# Substitutions in an antibody Fv against a Streptomyces ANTAR domain-containing protein

Target, an ANTAR domain-containing protein from an unclassified Streptomyces: MDRSRSTAPARGEAPASPGGAGPARRIGELRREARRLQEALVSHAVVDQATGVIITLGALRPDEGLEVLRSVSRRTGRALADVARLIVEWPSRDRLPDDVGPALRAALEEAGGG

Starting Fv, numbered sequentially along each chain: VH: EVKLVESGGGLVKPGGSLKLSCAASGFNIVYFYLSWIRQTPEKRLEWVATIDPFNGEKYYPDSVKGRFTISKDNARNTLYLQMSSLRSGDTALYYCTRVRVLVPGRPVWGQGTTVTVSS VL: DVLMTQTPLSLPVSLGDQASISCRSSQSLLSSNGNNRLEWYLQKPGQSPKLLIYKASNRFSGVPDRFSGSGSGTDFTLKISRVEAEDLGVYYCFQSLNGQMTFGSGTKLEIK

Predicted starting complex, target first:
Amino acid sequence: MDRSRSTAPARGEAPASPGGAGPARRIGELRREARRLQEALVSHAVVDQATGVIITLGALRPDEGLEVLRSVSRRTGRALADVARLIVEWPSRDRLPDDVGPALRAALEEAGGG
Amino acid sequence: EVKLVESGGGLVKPGGSLKLSCAASGFNIVYFYLSWIRQTPEKRLEWVATIDPFNGEKYYPDSVKGRFTISKDNARNTLYLQMSSLRSGDTALYYCTRVRVLVPGRPVWGQGTTVTVSS
Amino acid sequence: DVLMTQTPLSLPVSLGDQASISCRSSQSLLSSNGNNRLEWYLQKPGQSPKLLIYKASNRFSGVPDRFSGSGSGTDFTLKISRVEAEDLGVYYCFQSLNGQMTFGSGTKLEIK
Repeated sequence: MDRSRSTAPARGEAPASPGGAGPARRIGELRREARRLQEALVSHAVVDQATGVIITLGALRPDEGLEVLRSVSRRTGRALADVARLIVEWPSRDRLPDDVGPALRAALEEAGGG
Repeated sequence: EVKLVESGGGLVKPGGSLKLSCAASGFNIVYFYLSWIRQTPEKRLEWVATIDPFNGEKYYPDSVKGRFTISKDNARNTLYLQMSSLRSGDTALYYCTRVRVLVPGRPVWGQGTTVTVSS
Repeated sequence: DVLMTQTPLSLPVSLGDQASISCRSSQSLLSSNGNNRLEWYLQKPGQSPKLLIYKASNRFSGVPDRFSGSGSGTDFTLKISRVEAEDLGVYYCFQSLNGQMTFGSGTKLEIK
């Protein structure tokens, strides 16, 4: 009946009883979800960057570039985002891993428009 | 505009050394096969060296292996050819070339730099 | 090393003639995915070489259809159905299989 007493400072929620663990558990869940969403956004950006490199390298259409990236992922067994990261880092490393370089060359040849 | 400009050619005595440079503009050399190809006075085209963009490996024909070294500086967007133990048969116009992986026959050629090996 | 033998070394023609140039390699140029790694270049006087044909038979962008390439494995042919003045120069075949690069010795296409 008396909800007005819970208007004591915003700290009035969730005592240490079983209900006291509810807000802390809820915050932990939201933080984990936020991290997953952030990781997904970073992965999309890296995939887009790698696709741009591939389009330029092969003079491809954008959809063809993404298919090359997917083909490299399939050929190497590496996750798409991991392949993308390797391609984005390629200029600073001066090379690709021994499985990725040949897979990229093969995938570009299959896309072979020109 | 995609462009390759060779430099460093000149007259050198047999047994001498020379380093050629190739400045690239309009593209990032890191992603491409880069090669040196020379044209002899008899108009023969001879491959001299290639550097592989995927693994950094360097390839040479037997005629120059052990005497010539291809290298690059990605930060300066520049390809090099270090030549040593030069012979009269190395006299040629030296071209720098770029080839895309997907379209290997779409080379970009510079104008060349002349190397003359003469006593 | 892969050797590339080109014949003839000189090919005198009249304008409008058909021209045929042969290239033979010491090893098969057929890659594991079924493509012949053979190209044809034309070098006009005072210019760098320009690509005409790649993968033995594919015309490069902007190359007139009077140019055609054929052959597979070790034997390849470039044909020009009707020679024009702009076609004069030196033709080279080229291979790049297995990290080696080899040009043919060249065929000079010139007016009789």

Nothing here is measured; every structure and every effect on binding is a prediction.

## CDR-H1 and its neighboring loops

### Trial 1

Problem: Are heavy-chain Val30Arg, Arg100Gln and Leu102Glu together likely to harm binding?

Solution: No, they are likely neutral. In a shifted pose, Arg30 gives up valine's packing on target Trp90 but hydrogen-bonds to the Pro91 backbone and forms a salt bridge with Asp94. In CDR-H3, Gln100 loses the hydrogen bond to target Thr56, and Glu102 loses leucine's packing on target Leu108 and Glu109. Gains and losses may cancel. The starting design remains the parent sequence, the best so far and the basis for comparison.

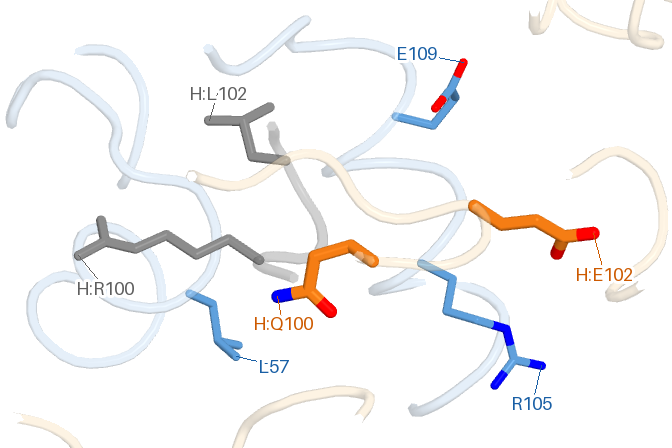
Heavy-chain Leu102Glu and Arg100Gln near target Leu57, Arg105 and Glu109, with the old binder laid onto the new pose (old side chains gray, new orange, target blue). Throughout, dashed lines are the polar contacts of just the one model drawn; a bond that most other predictions lack is treated as absent in the text.

### Trial 2

Problem: Does heavy-chain Phe32Tyr strengthen binding to the target?

Solution: No, predicted binding stays about the same. Phe32 in CDR-H1 makes no lasting contact, whereas Tyr32 rests against target Leu57, and light-chain Lys55 gains a hydrogen bond to the target's Gly112 backbone. These additions bring no clear benefit here, and the parent sequence stands.

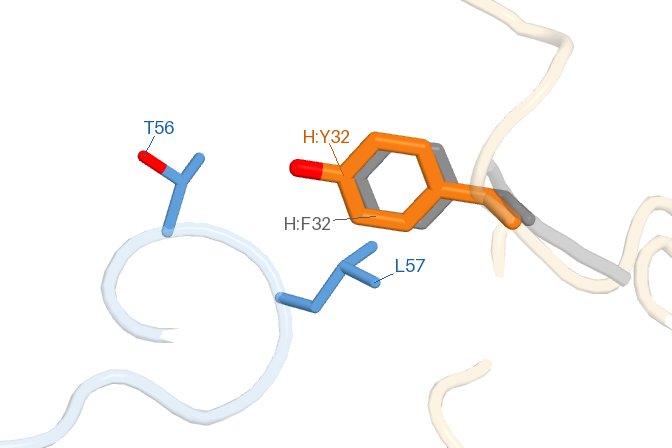
Heavy-chain Phe32Tyr with target Thr56 and Leu57.

### Trial 3

Problem: Would you expect heavy-chain Tyr31Glu and Tyr33Trp to loosen the binder's hold?

Solution: Yes, the predicted hold loosens greatly. In the parent sequence, Tyr31 lies against target Val53, Trp90 and Pro91, and Tyr33 hydrogen-bonds to target Arg105. The variant cannot be placed reliably. A carboxylate may suit that nonpolar patch poorly, and tryptophan lacks tyrosine's hydroxyl, but the effects cannot be separated.

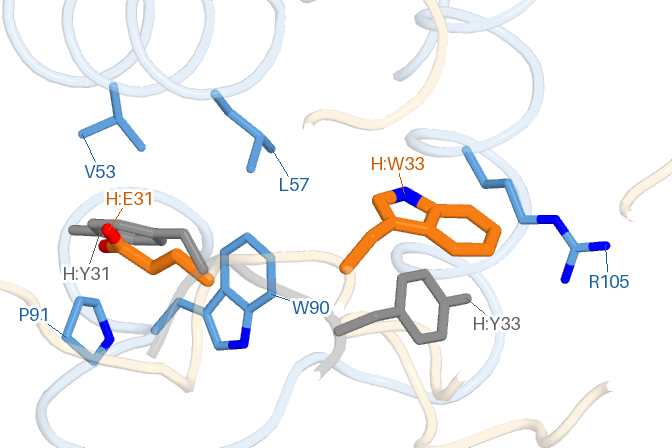
Heavy-chain Tyr31Glu and Tyr33Trp with target Val53, Leu57, Trp90, Pro91 and Arg105.

### Trial 4

Problem: Rank heavy-chain Tyr31Phe plus Pro53Arg against the parent sequence: which binds more strongly?

Solution: The parent sequence, by a large predicted margin. Its Pro53, in CDR-H2, makes a backbone hydrogen bond to target Trp90; the variant has no dependable binding mode. Phe31 removes only a hydroxyl, while Arg53 replaces a rigid ring with a long charged chain. That makes Arg53 the likelier cause, though it is not tested alone.

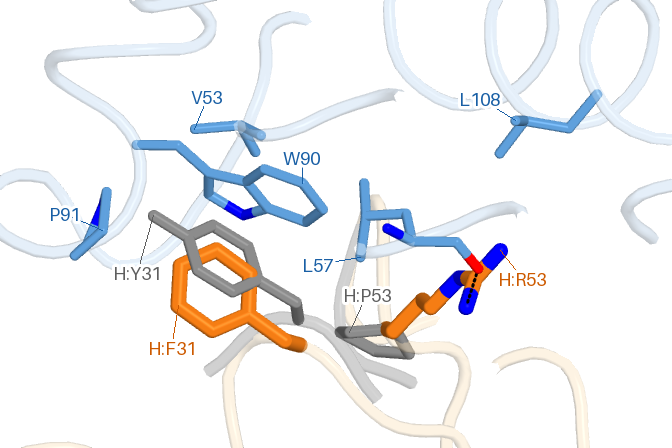
Heavy-chain Tyr31Phe and Pro53Arg with target Val53, Leu57, Trp90, Pro91 and Leu108.

### Trial 5

Problem: Would light-chain Arg37Ala be preferred over the parent sequence for engaging the target?

Solution: No, neither is predicted to bind better. Arg37 in CDR-L1 only grazes target Glu109, and alanine makes no stable contact. Opposite charges probably contribute little when they scarcely meet. The substitution is not kept.

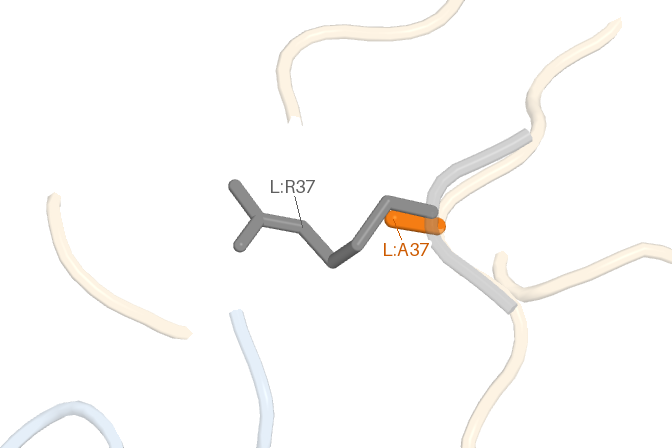
Light-chain Arg37Ala, with the old binder laid onto the new pose and no target residue close enough to draw.

### Trial 6

Problem: Is the variant with heavy-chain Val30Gly, Tyr31Arg and Phe54Glu a poorer binder?

Solution: Yes, it is predicted to be far poorer, and its placement is uncertain. All three original side chains touch target Trp90, and Phe54 also meets target Gly101, Leu104 and Arg105. Removing the valine side chain and putting an acid in place of Phe54 plausibly dismantles this nonpolar cluster. Arg31 cannot be judged separately.

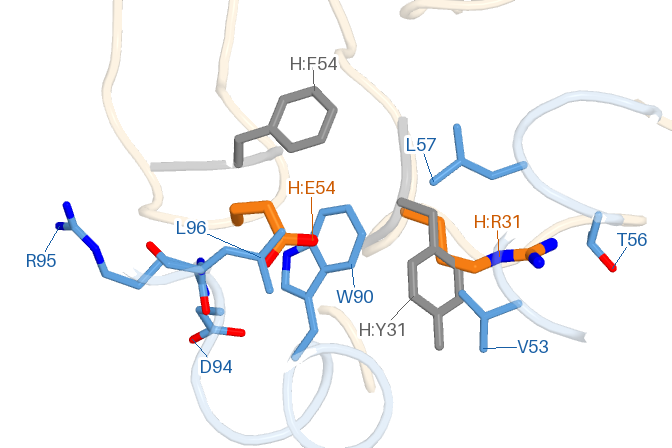
Heavy-chain Tyr31Arg and Phe54Glu near target Val53, Trp90, Asp94 and Leu96, with the variant laid onto the earlier pose.

## CDR-H2 and CDR-H3

### Trial 7

Problem: Are heavy-chain Asn55Trp and Leu102Tyr likely to be harmful to binding?

Solution: Yes, likely harmful. In the parent sequence, the Asn55 backbone hydrogen-bonds to Arg95 in a target loop, and Leu102 sits against helical target residues Leu108 and Glu109. Either bulky ring might crowd its site, but without a trustworthy pose this remains a guess.

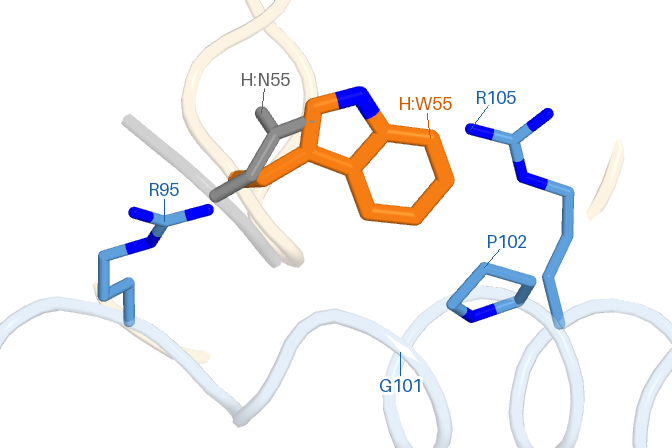
Heavy-chain Asn55Trp with target Arg95, Gly101, Pro102 and Arg105.

### Trial 8

Problem: Do heavy-chain Asn55Gly and Arg100Ser, with light-chain Tyr54Arg, strengthen binding?

Solution: No, predicted binding gets weaker. Gly55 and Ser100 lose the hydrogen bonds to target Arg95 and Thr56. The pose moves, and heavy-chain Asn74 loses its bond to target Asp94. Light-chain framework position 54 has no persistent contact before or after. Losing polar anchors without replacement may explain the decline.

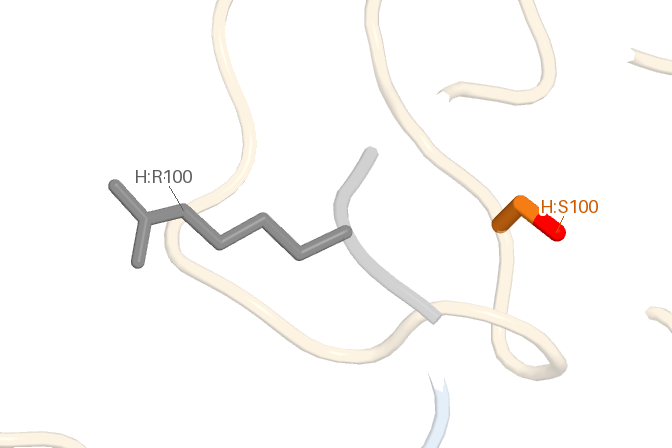
Heavy-chain Arg100Ser, with the old binder laid onto the new pose and no target residue close enough to draw.

### Trial 9

Problem: Would you expect heavy-chain Pro53Met, Phe54Met and Leu102Ser to loosen the hold?

Solution: Yes, it is predicted to loosen sharply, leaving no reliable pose. Flexible methionines replace the proline and aromatic ring beside target Trp90, and serine replaces the leucine that covers target Leu108. Methionine is nonpolar too, so shape and rigidity may matter in CDR-H2, although Ser102 could share the blame.

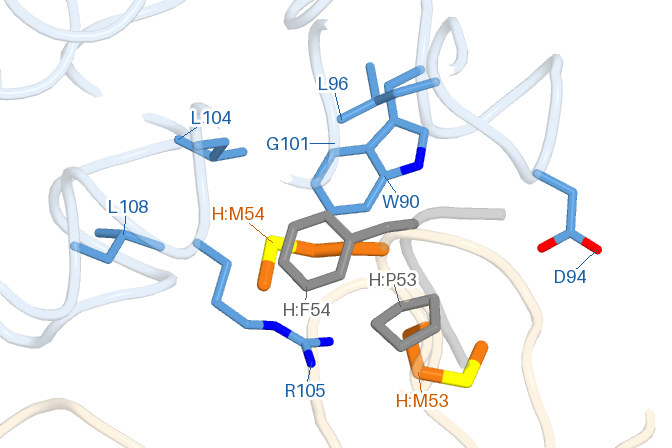
Heavy-chain Phe54Met and Pro53Met with target Trp90, Leu96, Leu104, Arg105 and Leu108.

### Trial 10

Problem: Rank heavy-chain Phe54Tyr plus Leu102Thr against the parent sequence: which binds more strongly?

Solution: The variant is predicted to be stronger. Tyr54 keeps phenylalanine's contacts, including the backbone hydrogen bond with target Leu96, and now also presses against that residue. Thr102 touches target Arg105 instead of Leu108 and Glu109. Heavy-chain Lys72 gains a salt bridge with target Asp94, and heavy-chain Pro104 reaches target Gly112. Neither substitution can take sole credit; both enter the parent sequence.

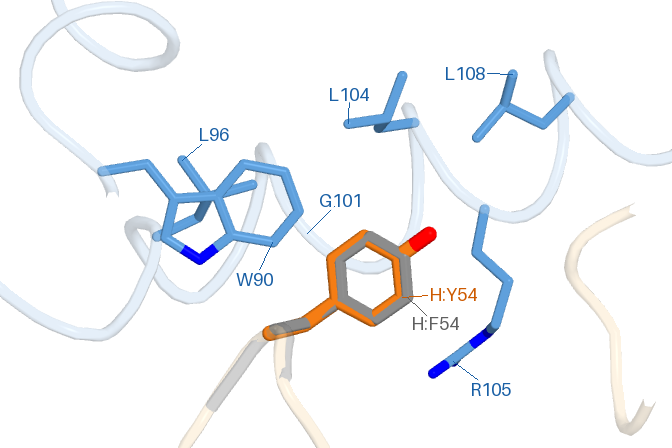
Heavy-chain Phe54Tyr with target Trp90, Leu96, Gly101, Leu104, Arg105 and Leu108.

### Trial 11

Problem: Would heavy-chain Tyr31Arg, Tyr54Phe and Pro104Arg be preferred over the parent sequence?

Solution: Yes, the variant is predicted to bind better. Arg31 keeps tyrosine's contacts with target Val53, Trp90 and Pro91, gives up Leu57, and hydrogen-bonds to the backbone of Ile87 and Val88. Arginine suits such a site because its nonpolar stem can pack while its tip donates hydrogen bonds.

In a shifted pose, Phe54 trades target Leu96 for Leu57 and Leu108. Arg104 leaves target Gly112 to form a salt bridge with Glu64 and a hydrogen bond to the Ala111 backbone, despite the like charge of nearby Arg61. These gains seem to outweigh the lost bonds from heavy-chain Pro53 and Lys72. All three substitutions are carried forward, with the credit shared.

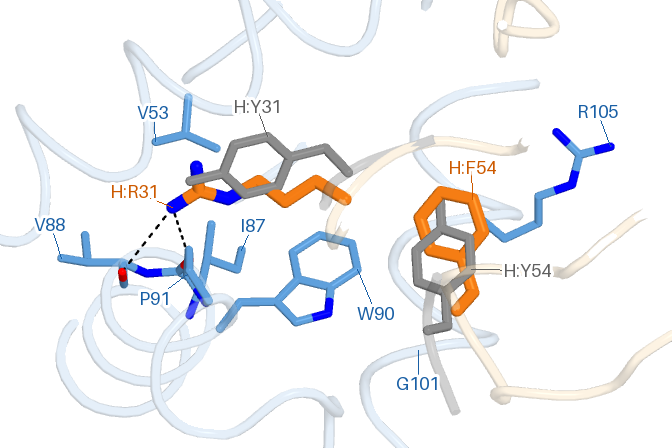
Heavy-chain Tyr54Phe and Tyr31Arg with target Val53, Ile87, Val88, Trp90, Pro91 and Arg105.

## The loops around the target's helices

### Trial 12

Problem: Is the variant with heavy-chain Phe32Val and light-chain Arg37Ala a poorer binder?

Solution: Yes, it is predicted to be poorer. Phe32 now rests on target Leu57, and Arg37 hydrogen-bonds to the backbone of target Gly114; the shorter replacements make neither contact. Heavy-chain Asn28 and Val30 also lose touch with target Pro91 and Asp94, respectively. Arg37Ala is neutral in Trial 5, but that may not carry over to this pose.

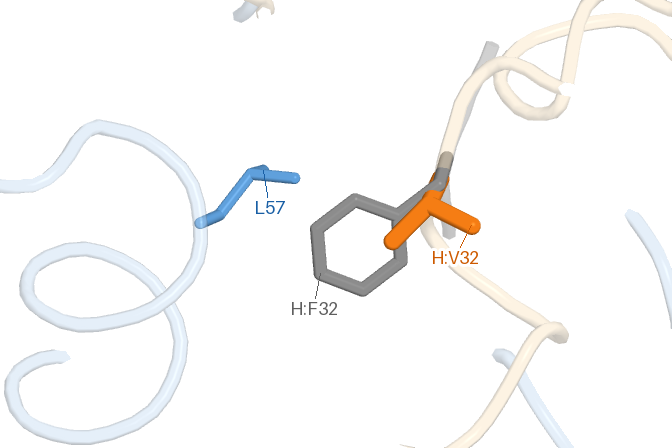
Heavy-chain Phe32Val with target Leu57.

### Trial 13

Problem: Are heavy-chain Val30Asn, Pro53Tyr and Thr102Ser likely to harm binding?

Solution: Yes, likely very harmful, with no credible pose for the variant. In the parent sequence, Val30 touches target Trp90, Pro91 and Asp94, while Thr102 hydrogen-bonds to the Gly58 backbone and fits against Leu108 and Gly112. Asparagine is more polar than valine, and serine lacks threonine's methyl. Pro53 only brushes target Trp90, so any cost of replacing it may lie in loop shape.

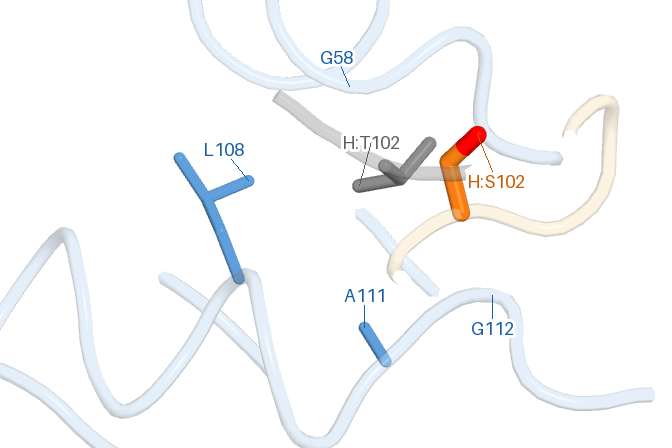
Heavy-chain Thr102Ser with target Gly58, Leu108, Ala111 and Gly112.

### Trial 14

Problem: Do heavy-chain Phe54Tyr and Arg104Ser, with light-chain Asn35Ser, strengthen binding?

Solution: No, predicted binding gets much weaker. Tyr54 returns to target Leu96 and leaves Leu57 and Leu108. Ser104 reaches target Gly58 and Gly112 but gives up the Glu64 salt bridge and Ala111 hydrogen bond. Ser35 loses asparagine's bond to the target's Gly113 backbone. Since Tyr54 is part of the gain in Trial 10, the lost polar contacts or the combination are likelier causes than tyrosine itself.

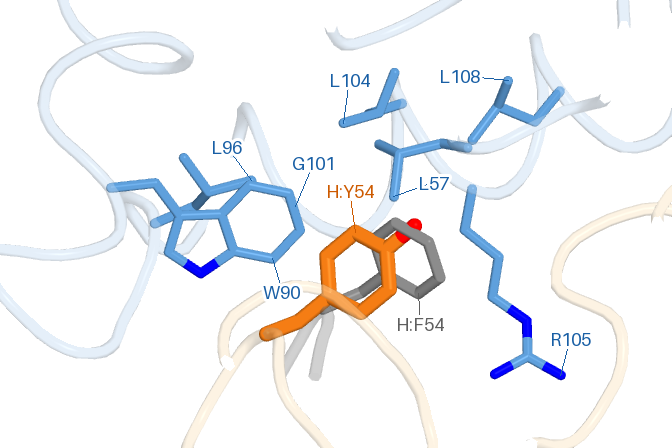
Heavy-chain Phe54Tyr with target Leu57, Trp90, Leu96, Leu104, Arg105 and Leu108.

### Trial 15

Problem: Would you expect heavy-chain Phe32Tyr to loosen the hold of the current parent sequence?

Solution: No, it is predicted to tighten it. Both rings lie against target Leu57, and the hydroxyl shows no new bond, so the contacts do not explain the gain. The same substitution is neutral in Trial 2, suggesting that its value depends on the surrounding residues and pose. Tyr32 joins the parent sequence.

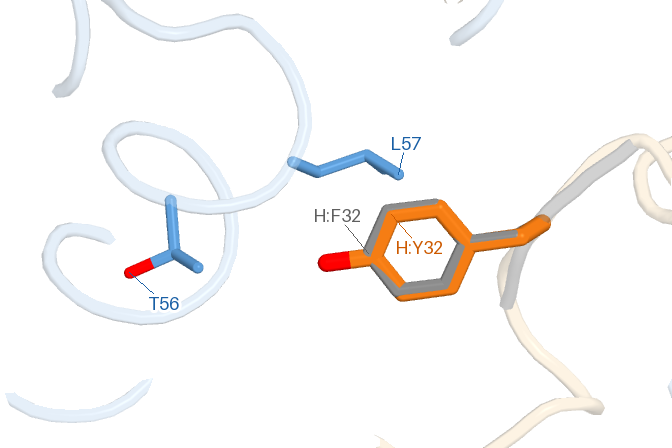
Heavy-chain Phe32Tyr with target Thr56 and Leu57.

### Trial 16

Problem: Rank heavy-chain Val101Leu and Val103Pro, with light-chain Asn33Lys, against the parent sequence: which binds more strongly?

Solution: The parent sequence is predicted to be stronger. Val101 spans target Leu57 and Leu108, whereas Leu101 keeps only Leu57. Pro103 and Lys33 turn glancing contacts into packing on target Gly112 and Gly114, respectively. These probably do not offset the lost Leu108 contact, and proline may also constrain CDR-H3.

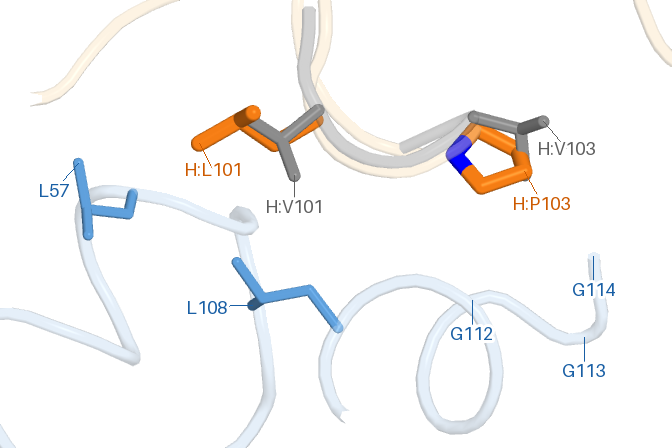
Heavy-chain Val101Leu and Val103Pro with target Leu57, Leu108, Gly112, Gly113 and Gly114.

### Trial 17

Problem: Would heavy-chain Arg31Tyr and Tyr32Phe, with light-chain Gln100Leu, be preferred over the parent sequence?

Solution: No, the parent sequence is predicted to bind better. Tyr31 keeps the nonpolar contacts and adds target Leu57, but loses the hydrogen bonds to target Ile87 and Val88. Phe32 still meets Leu57, yet undoes the gain of Trial 15. Position 100 in CDR-L3 makes no lasting contact either way, so the heavy-chain reversions are the likelier cause.

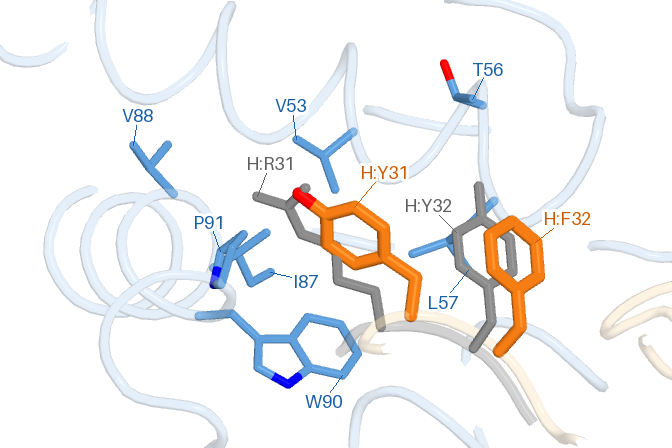
Heavy-chain Arg31Tyr and Tyr32Phe with target Val53, Leu57, Ile87, Val88, Trp90 and Pro91.

## What this target wants from a binder

The best design comes from Trial 15 and carries heavy-chain Tyr31Arg, Phe32Tyr, Leu102Thr and Pro104Arg. It has a confidently modelled interface and is predicted to bind far better than the starting design.

Final sequence: VH: EVKLVESGGGLVKPGGSLKLSCAASGFNIVRYYLSWIRQTPEKRLEWVATIDPFNGEKYYPDSVKGRFTISKDNARNTLYLQMSSLRSGDTALYYCTRVRVTVRGRPVWGQGTTVTVSS VL: DVLMTQTPLSLPVSLGDQASISCRSSQSLLSSNGNNRLEWYLQKPGQSPKLLIYKASNRFSGVPDRFSGSGSGTDFTLKISRVEAEDLGVYYCFQSLNGQMTFGSGTKLEIK

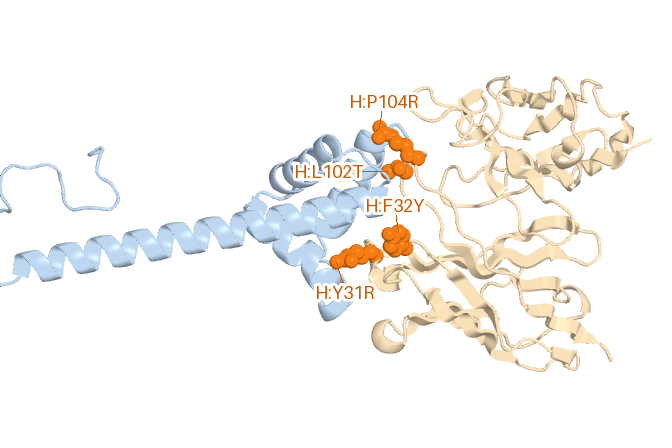
The final complex, with the target pale blue, the binder pale orange and side chains that differ from the start as orange spheres.

The predictions favor a heavy chain that covers the target's nonpolar helical surface. Val30 and the stem of Arg31 meet target Trp90 and Pro91. An aromatic ring at heavy-chain position 54, phenylalanine in the final pose, lies among target Leu57, Trp90, Leu104 and Leu108. Heavy-chain Tyr32 and the compact Val101 also cover target Leu57; Tyr32 is the only substitution shown to help on its own, and only in the later background.

Around this core, the predictions favor hydrogen-bond donors facing the target's backbone: heavy-chain Arg31 toward Ile87 and Val88, Thr102 toward Gly58, and light-chain Arg37 and Lys55 toward the terminal glycines. Heavy-chain Arg104 supplies a positive charge for target Glu64, and framework Asn74 bonds to target Asp94.

The predictions disfavor variants that replace heavy-chain Pro53 or Asn55, put acids at heavy-chain positions 31 or 54, remove the ring at 32 or 54, or shorten heavy-chain Arg104. These warnings all come from combined substitutions, so each is an inference about the individual position.